# Editing an antibody Fv against a polymerase beta nucleotidyltransferase domain

The binder covered a varied surface on a polymerase beta nucleotidyltransferase domain-containing protein from Candidatus Uhrbacteria. Its light chain lay along a helix bearing aromatic and charged side chains, while its heavy chain reached across acidic strands and loops to a hydrophobic patch. The structures and binding effects described here came from prediction, and none was measured.

Target: MNAALPNEPKVLDLLRNNRVSFAALFGSRAKGEYAAESDFDLLIEFEPDASASFFRMAGMQRDLEHLLHKPVDLVTTGGLHPLMKQRVMDSLKVLYDQRKG

Starting Fv: VH: DVQLQESGPSLVKPSQTLSLTCSVTGDSRTSRRWSWIRKFPGNRLEYMGFVKSFDEKYYNPSLKSRISITRDTSKNQYYLDLNSVTTEDTATYYCANLRGQYWGQGTLVTVSA VL: DIVLTQSPATLSVTPGNSVSLSCRASQSIEDLLHWYQQKSHESPRLLIKYATELESGIPSRFSGSGSGTDFTLSINSVETEDFGMYFCQQAVFYNRTFGGGTKLEIK

Here is the predicted structure of the unmutated complex.
Amino acid sequence: MNAALPNEPKVLDLLRNNRVSFAALFGSRAKGEYAAESDFDLLIEFEPDASASFFRMAGMQRDLEHLLHKPVDLVTTGGLHPLMKQRVMDSLKVLYDQRKG
Amino acid sequence: DVQLQESGPSLVKPSQTLSLTCSVTGDSRTSRRWSWIRKFPGNRLEYMGFVKSFDEKYYNPSLKSRISITRDTSKNQYYLDLNSVTTEDTATYYCANLRGQYWGQGTLVTVSA
Amino acid sequence: DIVLTQSPATLSVTPGNSVSLSCRASQSIEDLLHWYQQKSHESPRLLIKYATELESGIPSRFSGSGSGTDFTLSINSVETEDFGMYFCQQAVFYNRTFGGGTKLEIK
Repeated sequence: MNAALPNEPKVLDLLRNNRVSFAALFGSRAKGEYAAESDFDLLIEFEPDASASFFRMAGMQRDLEHLLHKPVDLVTTGGLHPLMKQRVMDSLKVLYDQRKG
Repeated sequence: DVQLQESGPSLVKPSQTLSLTCSVTGDSRTSRRWSWIRKFPGNRLEYMGFVKSFDEKYYNPSLKSRISITRDTSKNQYYLDLNSVTTEDTATYYCANLRGQYWGQGTLVTVSA
Repeated sequence: DIVLTQSPATLSVTPGNSVSLSCRASQSIEDLLHWYQQKSHESPRLLIKYATELESGIPSRFSGSGSGTDFTLSINSVETEDFGMYFCQQAVFYNRTFGGGTKLEIK
């Protein structure tokens, strides 16, 4: 990320409060190759005991869009096609990592 | 501004495949999630499906054996294929981003012998 | 599946008066509901997102309220350009169900 994430402390709090264990930017904002109006693309992973319910995902998207003032595309690591996973992981800008090794 | 435009045939015979194209112009990087919606006679809307980041897709179960949504990012185009159509598939077809912020003008497709 | 029931099916109003349109969900969807307007020969237009948040460019005479299962779209002092169809849509599950619509027409 070449630019500061808007409202980053609140974004990280939101992720923590929703039991997210890993979050990263991907796409143009991760590479610093974005237009001012570009969406934010986030890859997230929840804690092992937390479920990624439809309500949690929709609520997080709403709250992130409020904090970032731009559309947000949330993707879970379980939702990635296996063939795409390596390409995605190679281009990430990690924001938050509380996973155990 | 982002603009969407549907194109394709206005008349399709039963049992054929309905194929539509959504062409996106403007700053397409403002959304990566695109969907197809149709409006039946009588003003009922049905959400058909979407494609989003990393080619993740969703198809409405009522259509899943007949529907395909694909894209060509180099042309900034999104495609709908609906197989084995019947007269009940007569509707106005729209492409839109998933948030519903941008919609195409819609294209009426009539399925008739 | 979530069923969204809109009422009334048709609402007749004299311009200048205020109206409220109802959308009821078959199970709680929290505040994850959107409202659309569709005028004759036009595409749907997003008015309200997340039950209460006015979309950019939409006149302030439109407002939304409710949560859980009961939602209301209010139009304060209806103008002639407001006549048309209004749809609610749930924003939780991927099938993104729409309500059956309310037709707002001139009295």

H: and L: mark heavy- and light-chain residues, and unprefixed residues belong to the target. Numbering runs sequentially along each chain. Each step was made on, and compared with, the template, meaning the best design up to then.

## The acidic loop and the hydrophobic patch

Step 1 changed H:Thr30 to Lys in CDR-H1, where the threonine had grazed Glu37 and Asp39. Predicted binding was essentially unchanged, and the edit was dropped. The lysine found no steady partner, so the nearby acids apparently offered it little.

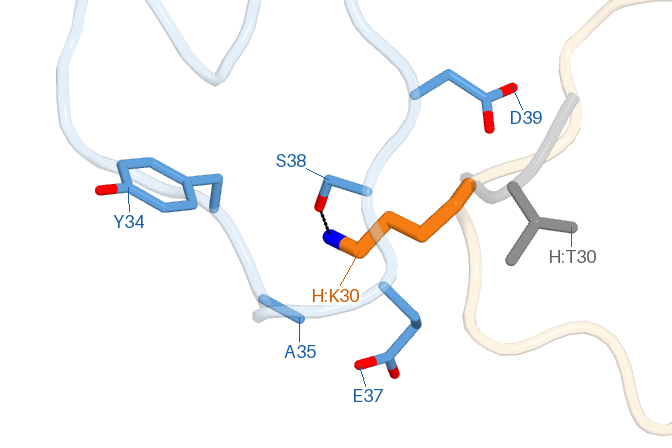
H:Thr30 to Lys near Glu37 and Asp39, with the old side chain gray, the new one orange and target residues blue. In every panel, a dashed line is a polar contact in that particular model; a bond that most other predictions lack is treated as absent in the text.

Step 2 combined H:Phe54 to Leu, L:Asp31 to Gly and L:Phe93 to Tyr. H:Phe54 had packed against Phe26, Leu80 and Val88, L:Asp31 had formed a salt bridge with Arg62, and L:Phe93 had rested on Phe54 and Phe55. The variant was predicted to bind worse. It adopted a different pose, with the leucine on Tyr34, the tyrosine at Gly79 and Leu80, and the salt bridge gone. No single edit could be blamed.

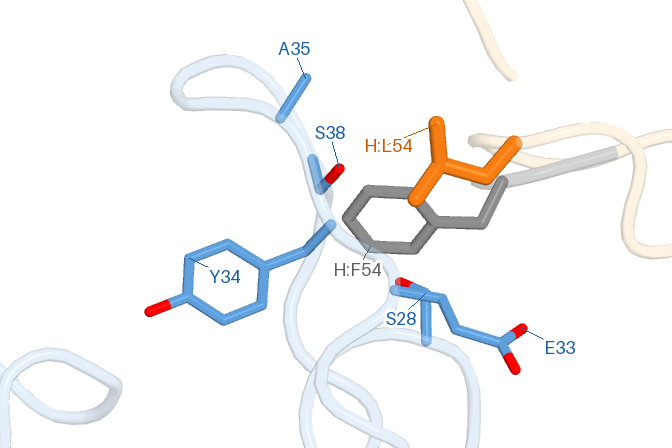
H:Phe54 to Leu near Tyr34 and Ser38, with the old binder laid onto the new pose.

## The light chain along the helix

In step 3 the edit was L:Tyr50 to Lys, replacing a CDR-L2 ring that lay against Arg62. This was predicted to destabilize the complex severely, and no reliable pose emerged. Lysine probably removed a flat packing surface while bringing a positive charge up to the arginine.

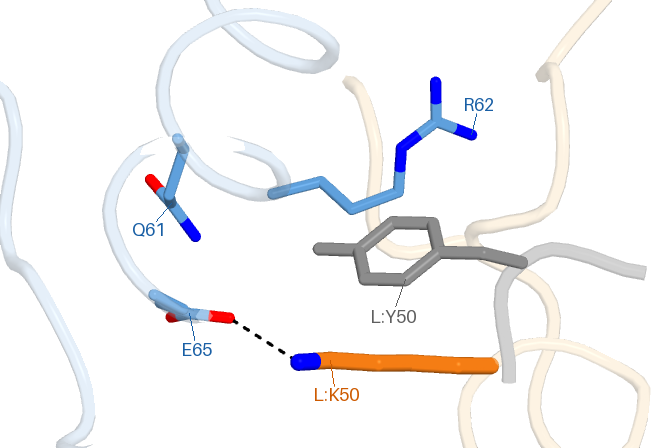
L:Tyr50 to Lys beside Gln61, Arg62 and Glu65.

Step 4 changed L:Tyr94 to Pro, at a CDR-L3 position touching the target's Phe54. The edit was predicted to stabilize the complex and entered the template. Proline packed on the same residue, so the contacts did not explain the gain. Its ring may have stiffened the loop while still supplying a nonpolar surface.

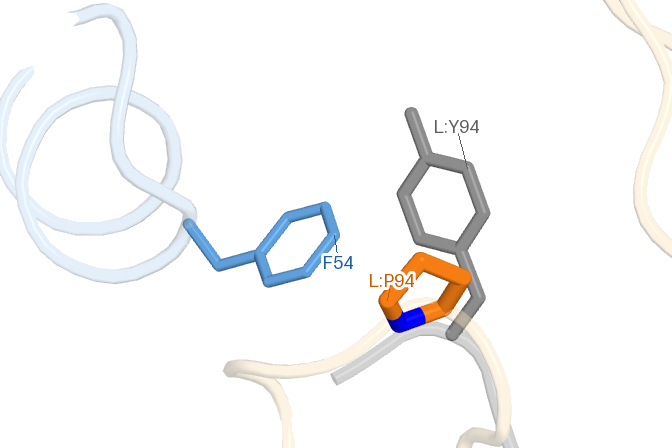
L:Tyr94 to Pro next to the target's Phe54.

Step 5 brought together L:Glu30 to Met, L:Tyr50 to Arg and L:Val92 to Leu. The glutamate had leaned on Phe55, and the valine on Phe54 and Phe55. The tyrosine had packed on Arg62 and, in this template, hydrogen-bonded to Glu65. The trio underperformed badly in silico and could not be placed with confidence. Another cation facing Arg62 was a plausible cause, though the other edits may have contributed.

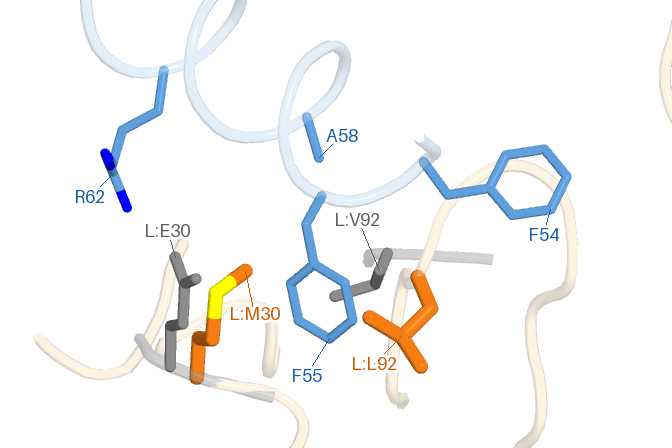
L:Val92 to Leu and L:Glu30 to Met near Phe54, Phe55 and Ala58, with the variant laid onto the earlier pose.

Step 6 tried L:Ala91 to Ile, where the alanine only brushed Ala58. The design performed about equally in silico, and the template stayed. Isoleucine made the same marginal contact, suggesting that its extra bulk added little against the target.

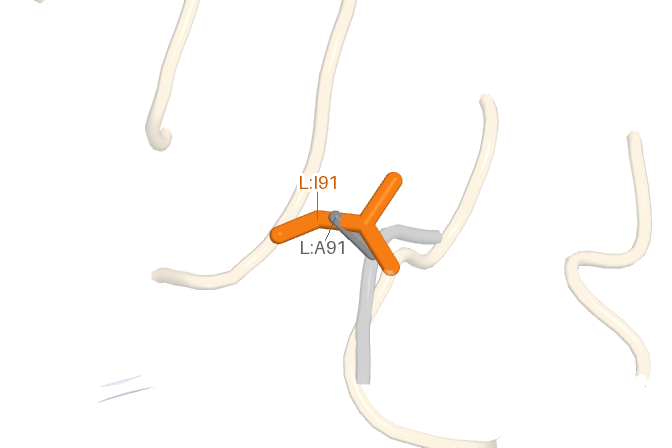
L:Ala91 to Ile, with no target residue close enough to be drawn.

## CDR-H3 and the light-chain loops

Step 7 made the edits H:Arg99 to His, L:Phe93 to Ser and L:Pro94 to Glu. The arginine had paired with Glu65 and packed on Pro71. L:Phe93 had covered Phe54 and Phe55, and the proline had touched Phe54. Predicted binding was far worse, with no dependable pose. The set probably weakened a salt bridge and stripped nonpolar cover from the aromatic pair at once.

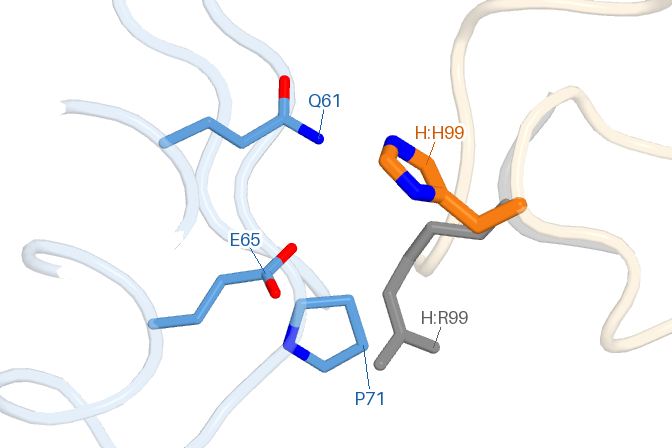
H:Arg99 to His near Glu65 and Pro71, with the variant laid onto the earlier pose.

Step 8 joined H:Arg99 to Lys with L:Asp31 to Trp and L:Tyr50 to Trp. The original residues had bridged to Glu65, bridged to Arg62 and packed on Arg62, respectively. Together the edits were predicted to destabilize the complex strongly. Lysine kept the Glu65 bridge and both tryptophans reached Arg62, but the pose shifted, and the Arg62 bridge and the tyrosine's hydrogen bond disappeared. Bulk seemed a poor substitute for those polar pairings.

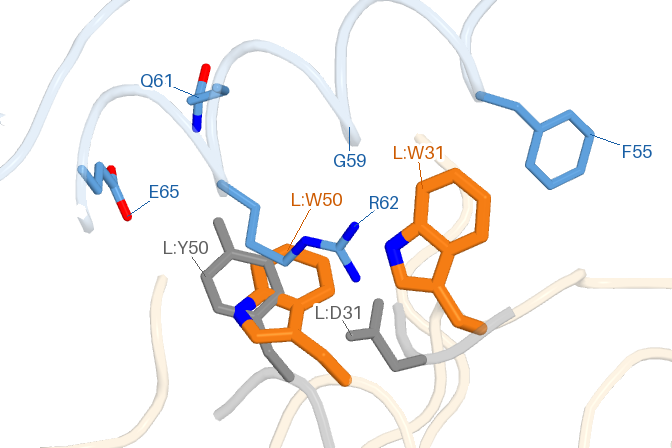
L:Tyr50 to Trp and L:Asp31 to Trp around Gly59, Arg62 and Glu65.

Step 9 shortened L:Glu30 to Ser, at the CDR-L1 position against Phe55. The variant was predicted to bind much worse and lacked a trustworthy pose. One packing contact hardly accounted for so large a drop. The glutamate's negative charge, in the neighbourhood of Arg62, may also have mattered.

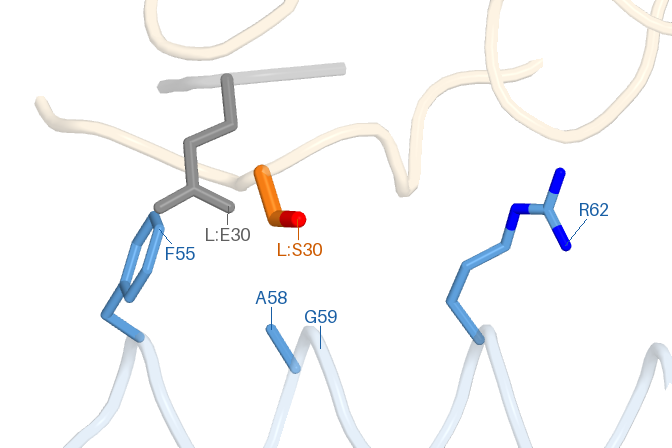
L:Glu30 to Ser near Phe55 and Arg62.

Step 10 changed L:Pro94 to Ser, replacing the ring that met Phe54. It underperformed the template in silico. Serine scarcely reached Phe54, which fitted the idea that proline supplied both nonpolar contact and a restrained backbone.

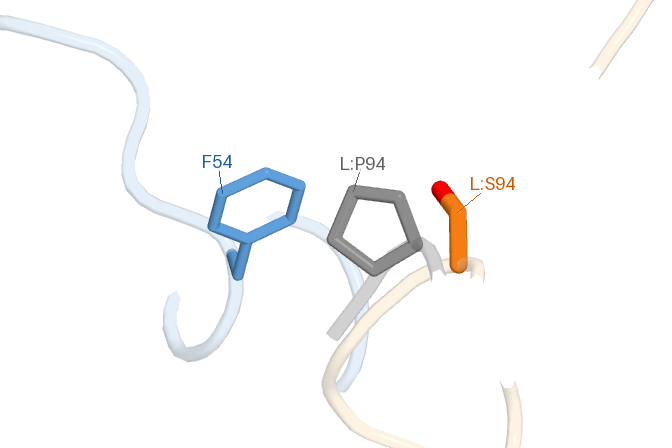
L:Pro94 to Ser beside the target's Phe54.

## The heavy-chain loops and their surroundings

Step 11 reduced H:Phe54 to Gly. In the template, this CDR-H2 ring sat among Phe26, Leu43, Val75, Leu80 and Val88. Its removal was predicted to destabilize the complex. The binder took another pose, with the glycine just skimming Ser38, so hydrophobic contact here likely helped to fix the orientation.

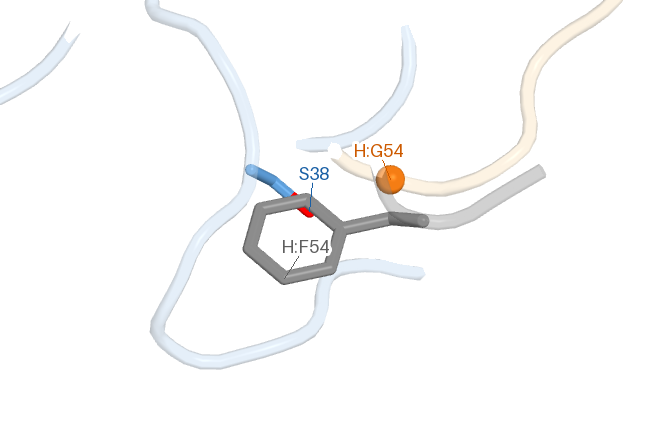
H:Phe54 to Gly near Ser38, with the old binder laid onto the new pose.

Step 12 combined H:Phe54 to Val, H:Asp55 to Tyr and L:Tyr50 to Phe. H:Phe54 had occupied the hydrophobic patch, the aspartate had no stable contact, and L:Tyr50 had engaged Arg62 and Glu65. The combination was predicted to bind worse. Valine moved to Met84 and the new tyrosine took over Phe26 and Val88, while L:Phe50 kept Arg62 but lost the hydrogen bond. Refilling the patch apparently did not offset the other changes.

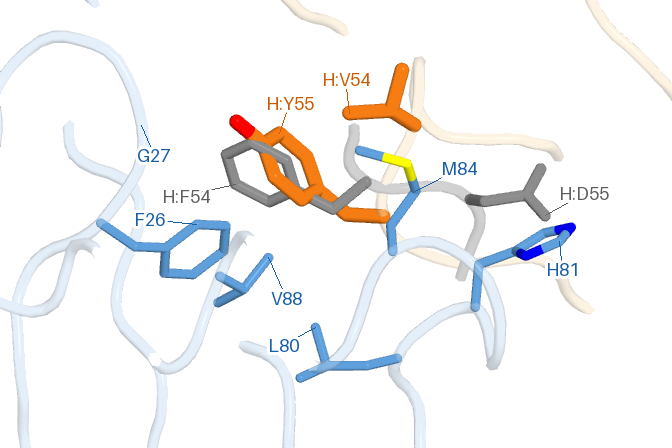
H:Phe54 to Val and H:Asp55 to Tyr near Phe26, Met84 and Val88, with the old binder laid onto the new pose.

Step 13 reversed a charge with H:Arg32 to Glu, where the arginine formed a salt bridge with Asp39. Predicted binding hardly moved, and the edit was not kept. The glutamate sat near Asp39 despite their like charges, suggesting that this bridge contributed little.

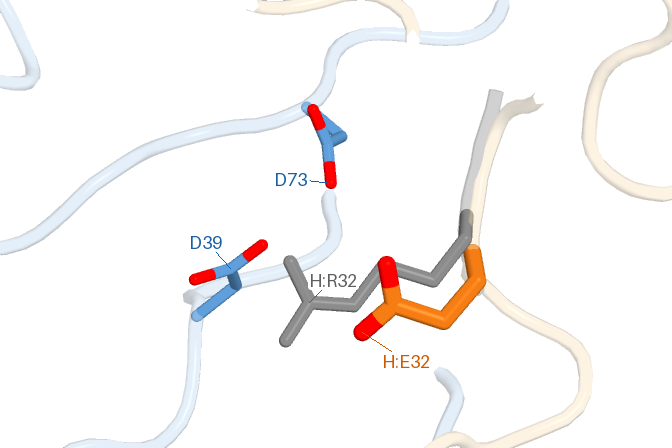
H:Arg32 to Glu near Asp39 and Asp73.

Step 14 changed H:Arg32 to Gly, H:Asp55 to Gly and L:Tyr50 to Leu. These replaced the Asp39 partner, an unengaged aspartate and the ring on Arg62. The design underperformed by a wide margin in silico. The pose shifted, and leucine still touched Arg62 but made no bond to Glu65. Losing the tyrosine may have hurt, as may loosening two loops with glycine.

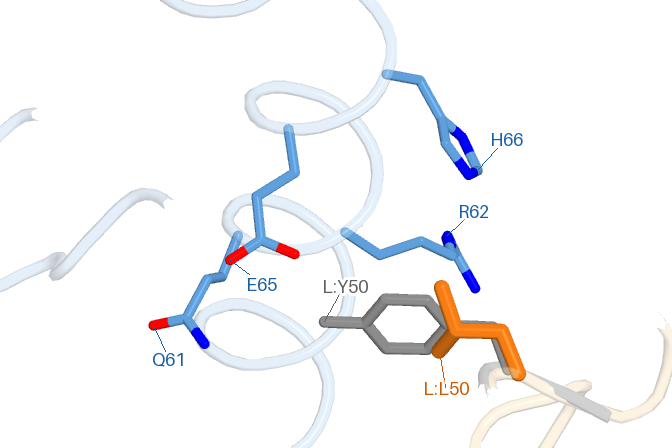
L:Tyr50 to Leu beside Arg62 and Glu65.

Step 15 applied H:Phe54 to Leu, H:Asp55 to Val and H:Arg99 to Lys. Beforehand, the phenylalanine lay in the hydrophobic patch, the aspartate had no lasting partner, and the arginine contacted Glu65 and Pro71. This variant outperformed the template in silico and replaced it.

In a shifted pose, leucine packed on Phe26, Met84 and Val88 and made a backbone hydrogen bond with His81, while valine lightly touched the patch. Lysine retained Glu65 and added a hydrogen bond to the Val72 backbone. The unedited H:Lys52 gained a salt bridge to Asp41. The benefit probably came from this reseating, but it belonged to the whole set, since the leucine and the lysine had each appeared in a poorer combination.

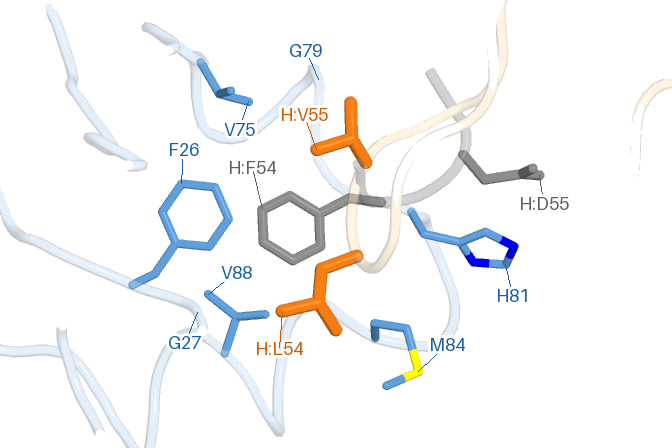
H:Phe54 to Leu and H:Asp55 to Val among Phe26, His81, Met84 and Val88.

Step 16 introduced H:Ser31 to His, H:Lys99 to Asn and L:Tyr50 to Lys. The serine had skirted Ser28, Ser38, Asp39 and Asp41, the lysine had held Glu65 and Val72, and the tyrosine had rested on Arg62. The edits were predicted to destabilize the complex greatly, leaving no convincing pose. L:Tyr50 to Lys had been damaging alone, and asparagine could not form the Glu65 salt bridge.

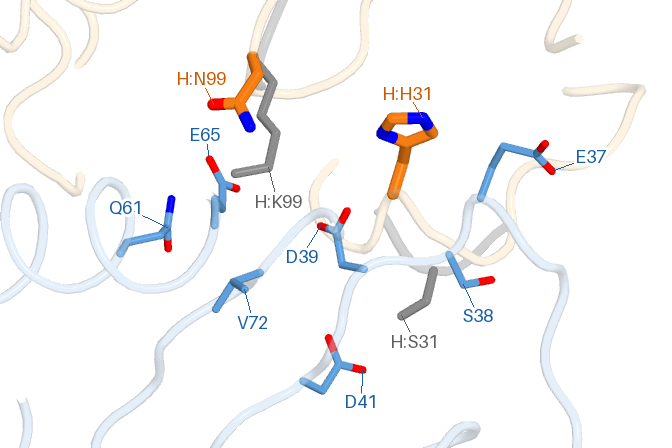
H:Ser31 to His and H:Lys99 to Asn near Asp39, Asp41 and Glu65, with the variant laid onto the earlier pose.

Step 17 changed H:Glu56 to Phe, at a residue whose backbone hydrogen-bonded to that of Gly79. The variant was predicted to bind far worse. That bond vanished, as did the contacts of H:Leu54 with Phe26 and His81. The bulky ring probably pushed CDR-H2 out of position.

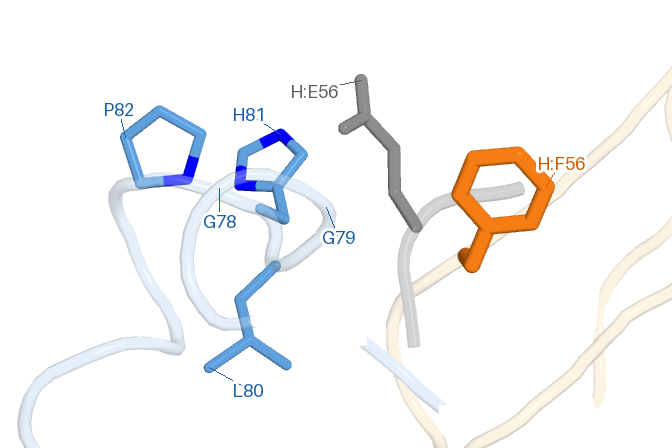
H:Glu56 to Phe beside Gly79, Leu80 and His81.

## What this surface wants from a binder

The best design came from step 15 and carried L:Tyr94 to Pro, H:Phe54 to Leu, H:Asp55 to Val and H:Arg99 to Lys. It far outperformed the starting Fv in silico, although its predicted interface was only moderately confident.

Final Fv: VH: DVQLQESGPSLVKPSQTLSLTCSVTGDSRTSRRWSWIRKFPGNRLEYMGFVKSLVEKYYNPSLKSRISITRDTSKNQYYLDLNSVTTEDTATYYCANLKGQYWGQGTLVTVSA VL: DIVLTQSPATLSVTPGNSVSLSCRASQSIEDLLHWYQQKSHESPRLLIKYATELESGIPSRFSGSGSGTDFTLSINSVETEDFGMYFCQQAVFPNRTFGGGTKLEIK

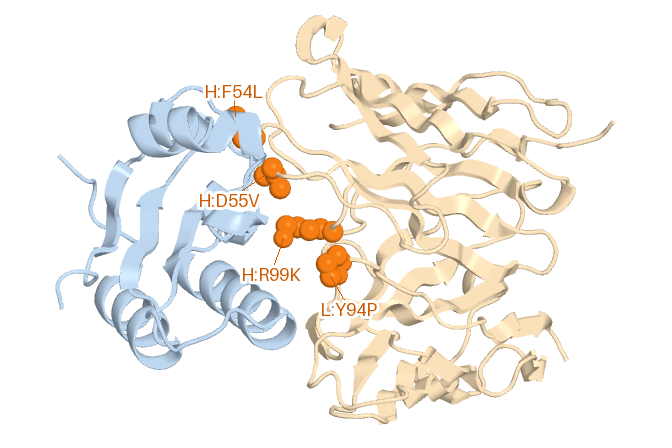
The whole final complex, with the target pale blue, the binder pale orange and side chains that differ from the start as orange spheres.

Along the helix, the predictions favored nonpolar cover for Phe54 and Phe55, supplied by L:Val92, L:Phe93 and L:Pro94, with L:Glu30 also resting on Phe55. Arg62 was best served by L:Tyr50 and the acidic L:Asp31, and Glu65 by a long cation at H:99. On the heavy-chain side, the predictions favored a hydrophobic residue at H:54 against Phe26, Met84 and Val88, and CDR-H2 backbone bonds to Gly79 and His81. In the best model, H:Lys52 and H:Arg33 answered the acidic cluster of Asp39, Asp41 and Asp73.

The predictions argued against lysine at L:50, serine at L:30 or L:94, glycine at H:54 and phenylalanine at H:56. Every design that replaced L:Tyr50 fared worse, though most carried other edits too. The single edits at H:30, H:32 and L:91 made little predicted difference.